# Mutating a minibinder against a TonB family protein

Target, a TonB family protein from Pistricoccus aurantiacus: MQPHDEPLRDSLTRAARDRYIADWTRRVEDIGNRRYPAPAHLAGQLRIRVVIRPDGQLAQAEVIQSSGHPELDRAALNAVEAAAPYRPFDQGLAGLERLEFTRTWRFGKGNNFGVH

Starting binder, 79 residues: SIEEEFKNYLRELLEELEEALKRGDKEDAKDLAIAINQLLKAAYGKPDEEIAYFLASGSDEGFEYFIKKFIKYVKSVLQ

In silico complex, binder last:
């Protein structure tokens, strides 16, 4: 193994992870906005922890920081659950048993949803 | 080797980019181009600055031209 192999492998995994999450985000936002719109008078943000298996199955979706509005929290969870199953892991993620990440889900007047 | 693993993954992404271009999926194509360019930088030190500028512009003007040109560049790096 050449001396630079560890940083290159980290870069490969990071690029594959970032692309997967970007694709996941677009899918969940599309389904959420089309099928599970939040009440128009509510605004807020929440954090959701997501665990995905290599075959794209949703293993877990959990609100870890509530928006303070059950309707917003429920809308976000509905979108995540309805968007499953997701794309299977590609070659860049082939060594992972699962992909776990946390994203902020924002509902705002006149603004679209930002996932971070 | 990690070098061959990078080339194989880049080839996979390039095929997906070509398919995204064919079906007109601009958002997937942009995500793919970003990922490919990151790998070109990490593995070879050869990111394409033209595609980086196009992606940062926020404009879709010339989308097909820039993506096709980027595909040719990536193929030239991979040989």
């Amino acid at each position: 193994m050449q001396p630079h192999d560890e940083p290159l492998r980290d870069s490969l995994t990071r690029a594959a992870r970032d692309r997967y999450i970007a694709d996941w985000t677009r899918r969940v936002e599309d389904i959420g906005n089309r099928r599970y719109p939040a009440p128009a008078h509510l605004a807020g943000q929440l954090r959701i922890r997501v665990v995905i298996r290599p075959d794209g199955q949703l293993a877990q979706a959990e609100v870890i920081q509530s928006s303070g509005h059950p309707e917003l929290d429920r809308a976000a969870l509905n979108a995540v659950e309805a968007a499953a199953p997701y794309r299977p892991f590609d070659q860049g993620l082939a060594g992972l048993e699962r992909l776990e990440f946390t994203r902020t889900w924002r509902f705002g007047k006149g603004n679209n949803f930002g996932v971070h | 080797s990690i070098e061959e693993e990078f080339k194989n993954y880049l080839r996979e992404l390039l095929e997906e980019l070509e398919e995204a271009l064919k079906r007109g999926d601009k958002e997937d194509a942009k995500d793919l181009a970003i990922a490919i360019n990151q790998l070109l930088k990490a593995a070879y030190g050869k990111p394409d600055e033209e595609i980086a500028y196009f992606l940062a512009s926020g404009s879709d003007e010339g989308f097909e031209y820039f993506i096709k040109k980027f595909i040719k560049y990536v193929k030239s790096v991979l040989q």

The site is mainly a helical stretch of the target, running from nonpolar Leu8, Leu12 and Ala15 to charged Arg19, Asp23 and Arg26, with a loop around Asp90 alongside. The binder meets it with helices 1 and 2.

All structures and outcomes here are computed predictions, unverified by experiment. Each design is made from and compared with the template, the best binder so far, initially the starting sequence. Mutations always refer to the binder.

## Glu5Tyr + Ala35Gln

Suppose someone swaps in Glu5Tyr + Ala35Gln. Is that an upgrade for binding?

Prediction: No, a large downgrade. In the template, Glu5 on helix 1 forms a salt bridge with target Arg9, and Ala35 on helix 2 grazes target Ala15 and Arg19. Larger side chains may crowd the interface, but the mutant cannot be placed reliably, so the cause is uncertain.

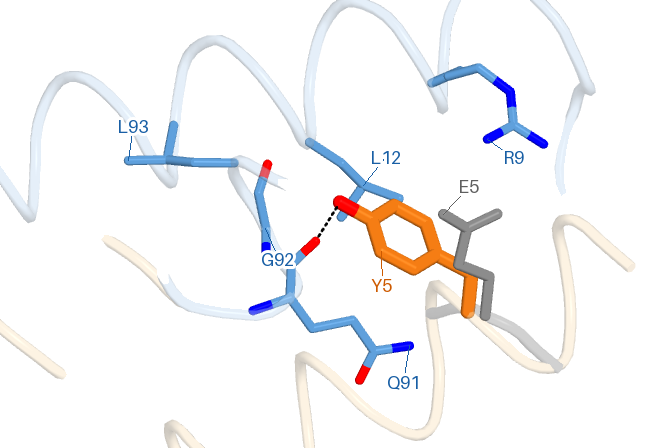
Glu5Tyr near target Arg9, Leu12 and Gln91, with the old side chain gray, the new one orange and target residues blue. Each close-up shows one of several predicted models, with close polar atoms joined by dashes; the text goes by what most predictions agree on, which may be fewer bonds.

## Tyr9Asn + Glu12Ser + Glu27Pro

What happens to binding when the binder carries Tyr9Asn + Glu12Ser + Glu27Pro?

Prediction: It probably deteriorates sharply, and no dependable complex emerges. Binder Tyr9 rests against target Leu12, Ala16 and the loop, hydrogen bonding to Asp90, while binder Glu12 only skims that loop. Asparagine cannot cover as much surface as tyrosine, and proline may distort helix 2 where Glu27 meets target Arg26.

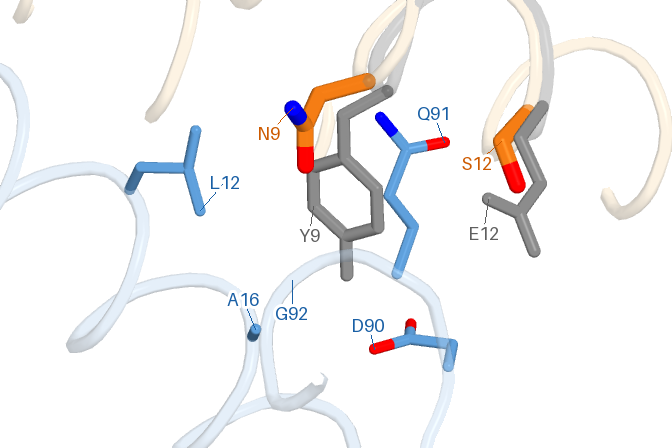
Tyr9Asn + Glu12Ser laid onto the template's pose, near target Leu12, Ala16 and Asp90.

## Glu5Gln + Glu27Thr

How would you characterise the effect of Glu5Gln + Glu27Thr on binding?

Prediction: Unfavourable, as binding suffers. Both mutations remove a negative charge beside a target arginine, Arg9 and Arg26 respectively. Weaker electrostatic attraction is a plausible cause, though the new contacts are too uncertain to describe.

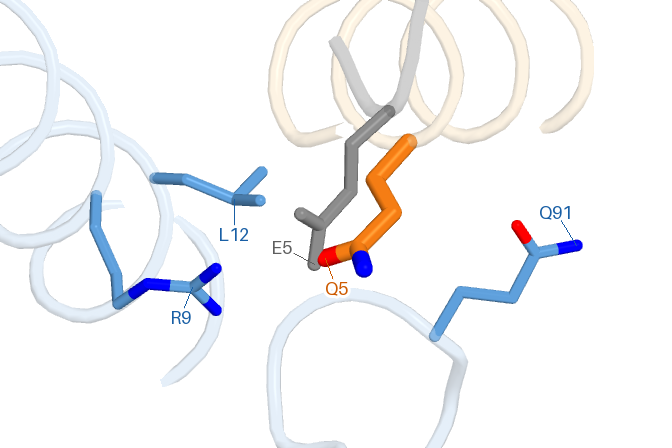
Glu5Gln with target Arg9, Leu12 and Gln91.

## Glu5Ile + Glu12Met + Ile51Leu

Would swapping in Glu5Ile + Glu12Met + Ile51Leu be an upgrade?

Prediction: No, more of a wash, so the template stays. Binder Ile5 trades the salt bridge with target Arg9 for contact with Gln91. Binder Met12 brushes target Asp90, and position 51 on helix 3 stays off the interface. Binder Tyr9 also loses its hydrogen bond, so neither that bond nor the salt bridge seems indispensable here.

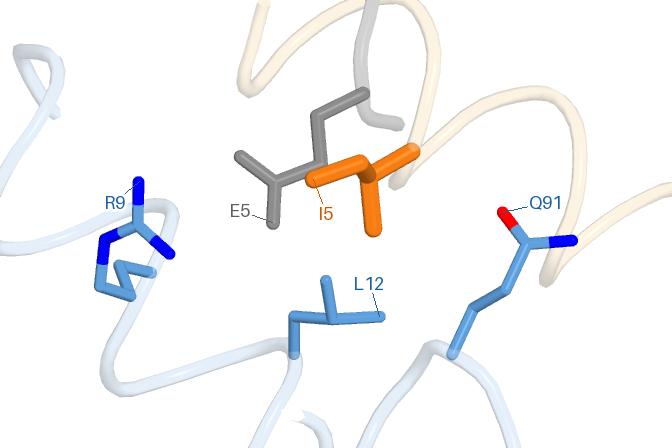
Glu5Ile beside target Arg9, Leu12 and Gln91.

## Ile2Glu + Asp31Trp + Leu32Asp

What becomes of binding with Ile2Glu + Asp31Trp + Leu32Asp?

Prediction: It probably falls steeply, with no trustworthy placement. Binder Ile2 lies against target Asp5 and Arg9, binder Asp31 pairs with target Arg26, and binder Leu32 supports target Arg19. Charging two nonpolar side chains while removing a salt bridge offers several possible causes.

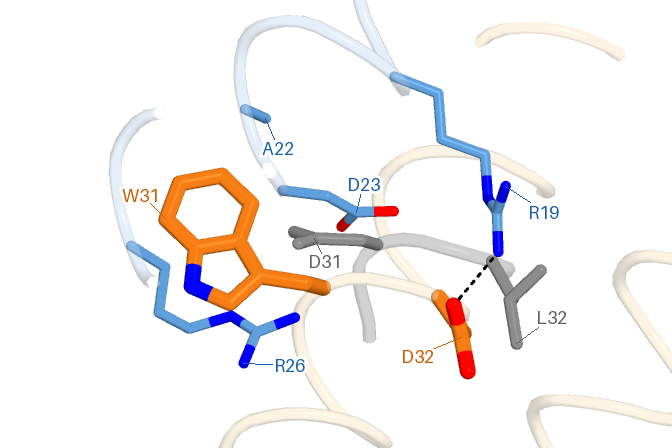
Asp31Trp + Leu32Asp with target Arg19, Ala22, Asp23 and Arg26.

## Gln38Tyr

How does Gln38Tyr affect binding?

Prediction: Favourably, as binding improves. On binder helix 2, Gln38 hardly reaches target Ala15, whereas tyrosine settles against target Ser11, Arg14 and Ala15. Its broad ring probably covers surface that the small serine and alanine leave open. This design becomes the template.

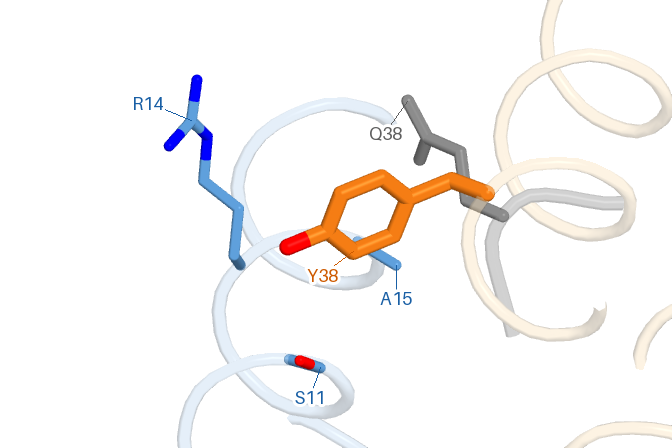
Gln38Tyr with target Ser11, Arg14 and Ala15.

## Glu12Met + Lys26Arg + Ala42Gly

Suppose the binder takes on Glu12Met + Lys26Arg + Ala42Gly. Is that an upgrade?

Prediction: No, a large downgrade. Binder Met12 gains contact with target Asp90 and Gln91, binder position 26 has no lasting contact either way, and Gly42 loses a faint touch on target Ser11. Glycine can loosen a helix, but the contacts do not explain so large a drop.

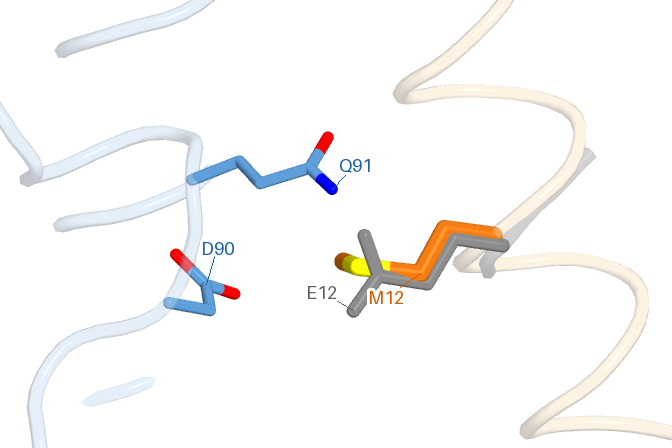
Glu12Met beside target Asp90 and Gln91.

## Leu39Arg

What happens to binding when the binder carries Leu39Arg?

Prediction: It probably deteriorates severely. Leu39 on binder helix 2 sits against target Ala15, in the nonpolar part of the site. The mutant has no convincing bound arrangement, which suggests that this patch cannot accommodate a long, charged side chain.

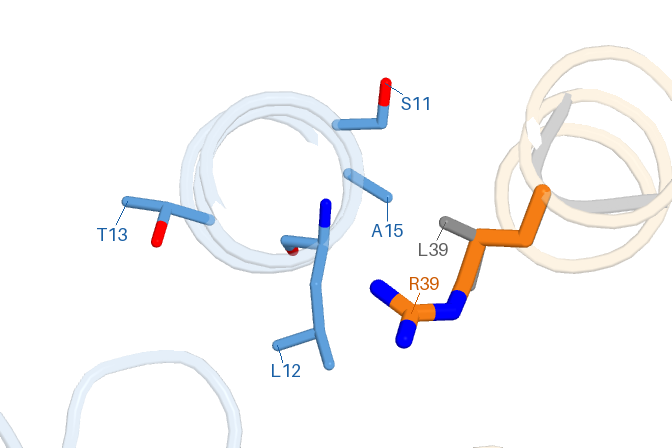
Leu39Arg laid onto the template's pose, near target Ser11, Leu12 and Ala15.

## Glu12Pro + Glu27Asp + Leu32Ile

How would you describe the effect of Glu12Pro + Glu27Asp + Leu32Ile?

Prediction: Strongly unfavourable for binding, and the complex is left unresolved. The mutations at 27 and 32 conservatively alter side chains touching target Arg26 and Arg19. Proline, which breaks backbone hydrogen bonding within helix 1, is the likeliest culprit, although it is not tested alone.

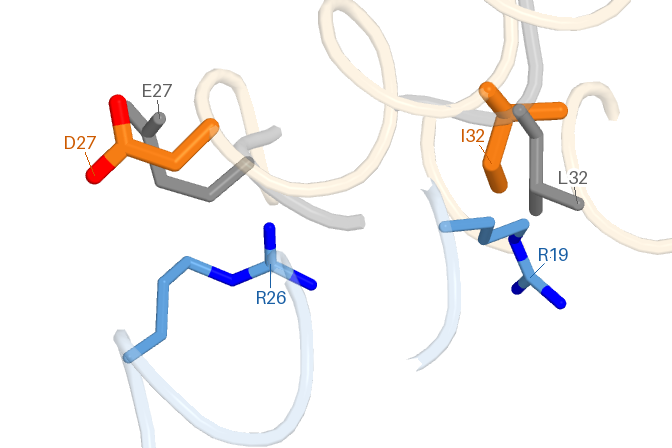
Glu27Asp + Leu32Ile with target Arg19 and Arg26.

## Asp28Lys + Tyr38Lys

Would Asp28Lys + Tyr38Lys be an upgrade for binding?

Prediction: No, a major downgrade, without a reliable placement. Asp28 on binder helix 2 forms salt bridges with target Arg19 and Arg26, which lysine would be expected to repel. The design also gives up the ring covering target Ser11, Arg14 and Ala15, so both mutations may contribute.

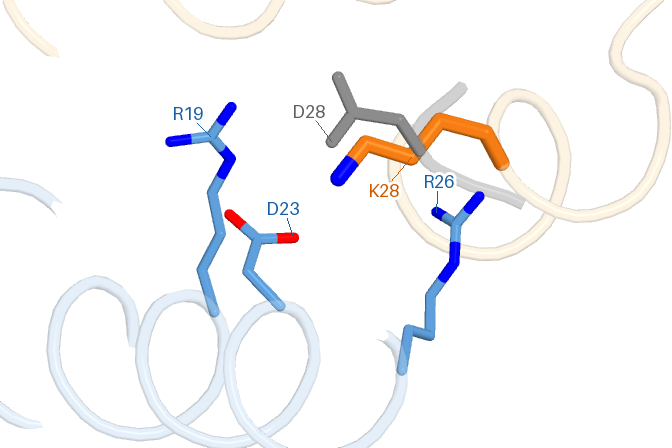
Asp28Lys among target Arg19, Asp23 and Arg26.

## Glu3Lys + Phe6Ala

How does binding respond to Glu3Lys + Phe6Ala?

Prediction: It probably improves. On helix 1, Lys3 just reaches target Leu8, while Ala6 keeps phenylalanine's contact with target Leu8 but loses Leu12. Binder Leu39 now meets target Leu12 and binder Ala43 meets target Leu8, although Tyr38 leaves target Arg14. Removing the bulky ring may let helix 2 settle closer, but neither mutation is isolated. Both enter the template.

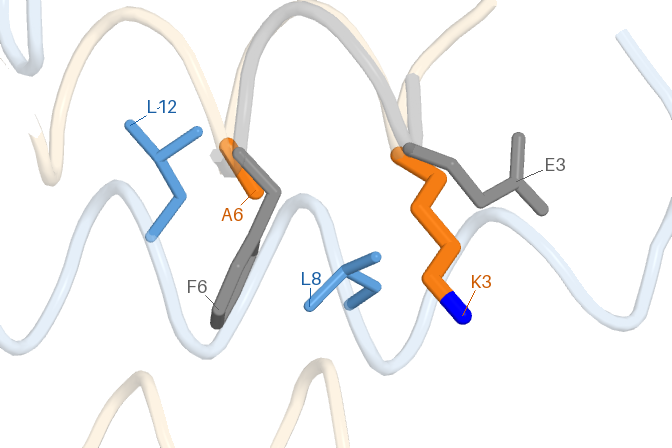
Glu3Lys + Phe6Ala with target Leu8 and Leu12.

## Asp28His

What is the effect of Asp28His on binding?

Prediction: Unfavourable, as binding suffers greatly. Histidine hydrogen bonds to target Asp23 and Arg26, and binder Leu13 gains contact with target Arg19. Aspartate's repulsion from target Asp23 disappears, but so do its salt bridges to both arginines, apparently a poor trade in this template.

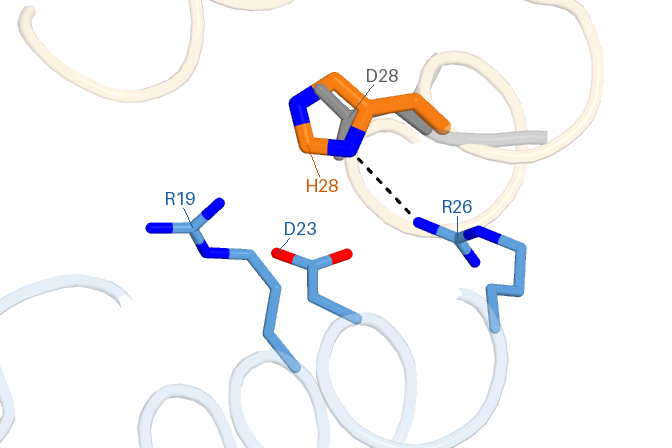
Asp28His among target Arg19, Asp23 and Arg26.

## Ile2Val + Asp31Glu + Leu39Phe

Suppose someone introduces Ile2Val + Asp31Glu + Leu39Phe. Is that an upgrade?

Prediction: No, a steep downgrade, with no credible complex. Valine offers less surface to target Asp5, Leu8 and Arg9, glutamate lengthens the partner of target Arg26, and phenylalanine adds bulk against target Leu12 and Ala15. Charges are unchanged, so a mismatch in shape seems likely.

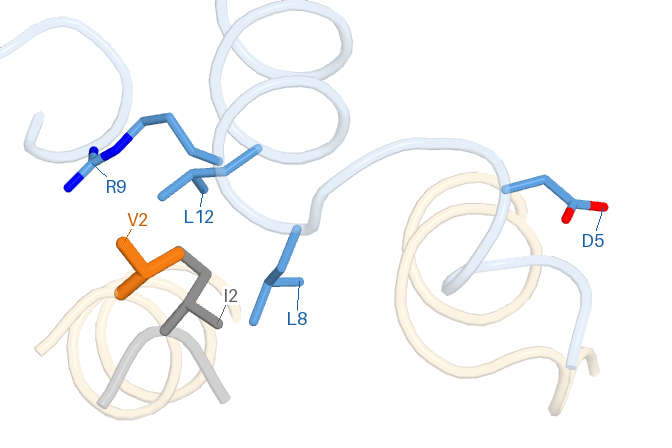
Ile2Val with target Asp5, Leu8, Arg9 and Leu12.

## Ile2Leu + Glu16Asp

What happens to binding with Ile2Leu + Glu16Asp?

Prediction: It probably deteriorates. Binder Leu2 keeps target Leu8 and Arg9 but loses Asp5. Further along helix 1, Asp16 retains the salt bridge to target Arg19 and escapes the like charge of target Asp90. These mixed changes do not clearly explain the decline.

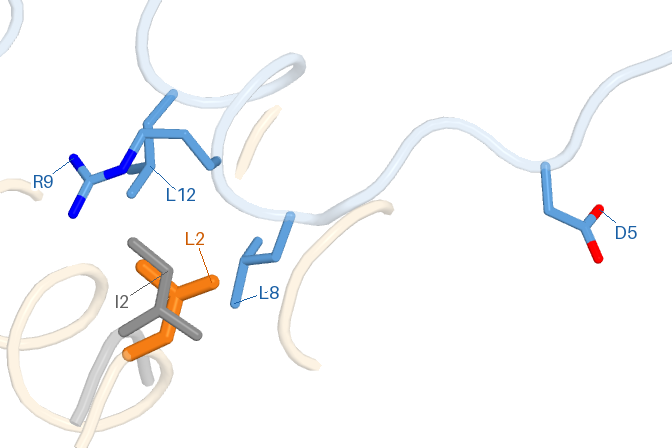
Ile2Leu beside target Asp5, Leu8, Arg9 and Leu12.

## Glu16Asp + Asp28His + Ala42Gly

How would you characterise the effect of Glu16Asp + Asp28His + Ala42Gly?

Prediction: Favourable, as binding improves, making this the template. Binder His28 gives up aspartate's salt bridges, lies against target Ala22 and Arg26, and hydrogen bonds to Asp23. Binder Asp16 still pairs with target Arg19, despite nearing Asp23, and Gly42, like alanine, only grazes target Leu8 and Ser11. Binder Tyr9 leaves target Gln91 and Gly92 to touch and hydrogen bond with Arg19.

Each mutation appears earlier in a poorer design, so the gain may depend on a shifted fit that they allow together.

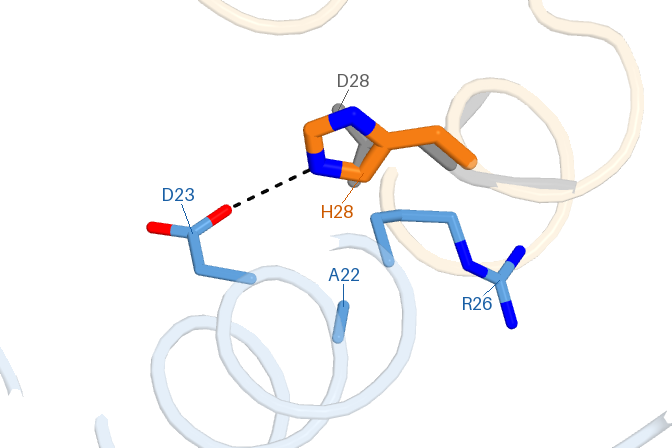
Asp28His with target Ala22, Asp23 and Arg26, the old binder laid onto the new pose.

## Leu13Ala + Asp16Ser + Asp31Met

Would swapping in Leu13Ala + Asp16Ser + Asp31Met be an upgrade?

Prediction: No, a large downgrade. Ala13 nearly loses leucine's contact with target Arg19, and Ser16 offers that arginine a hydrogen bond in place of a salt bridge. Met31 reaches target Ile21 as well as Ala22, while binder Tyr9 shifts toward target Ala15, losing its hydrogen bonds to Arg19 and Asp90. A looser hold on Arg19 plausibly outweighs the gains.

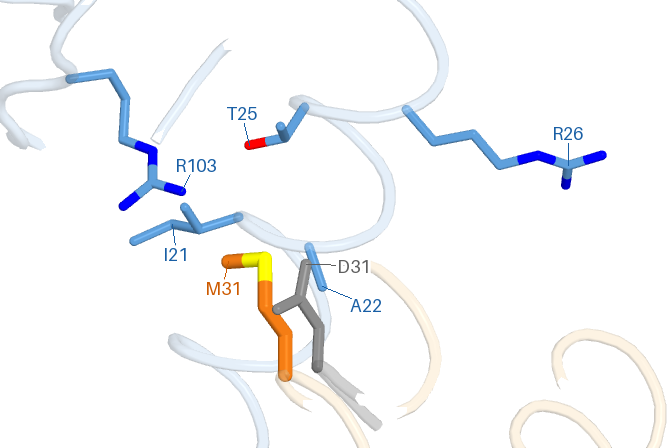
Asp31Met near target Ile21, Ala22 and Arg26.

## What does this target want from a binder?

The best design carries Glu3Lys + Phe6Ala + Glu16Asp + Asp28His + Gln38Tyr + Ala42Gly. It is predicted to be far better than the start, with a confidently modelled interface.

Its sequence: SIKEEAKNYLRELLEDLEEALKRGDKEHAKDLAIAINYLLKGAYGKPDEEIAYFLASGSDEGFEYFIKKFIKYVKSVLQ

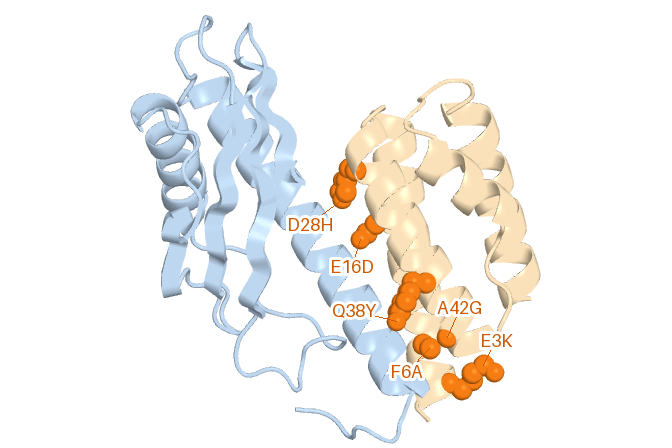
The final complex, with the target pale blue, the binder pale orange and side chains that differ from the start as orange spheres.

Along the target from Leu8 to Ala15, the predictions favour well-fitted nonpolar and aromatic side chains: binder Ile2, Leu39 and Tyr38, with a small Ala6 accompanied by Lys3. Only Tyr38 shows its benefit as a single mutation.

They also favour surrounding target Arg19, with binder Tyr9 and Leu13 supplying packing and Glu12 and Asp16 supplying negative charge. Binder Tyr9 additionally hydrogen bonds to target Arg19 and Asp90. Near target Asp23 and Arg26, binder His28 is favoured together with Asp16 and Gly42; without those, aspartate does much better.

The predictions argue against arginine at binder position 39. Less directly, because the mutations come in groups, they discourage proline in the contacting helices, lysine facing the target's arginines, and stripping away the side chains around target Arg19.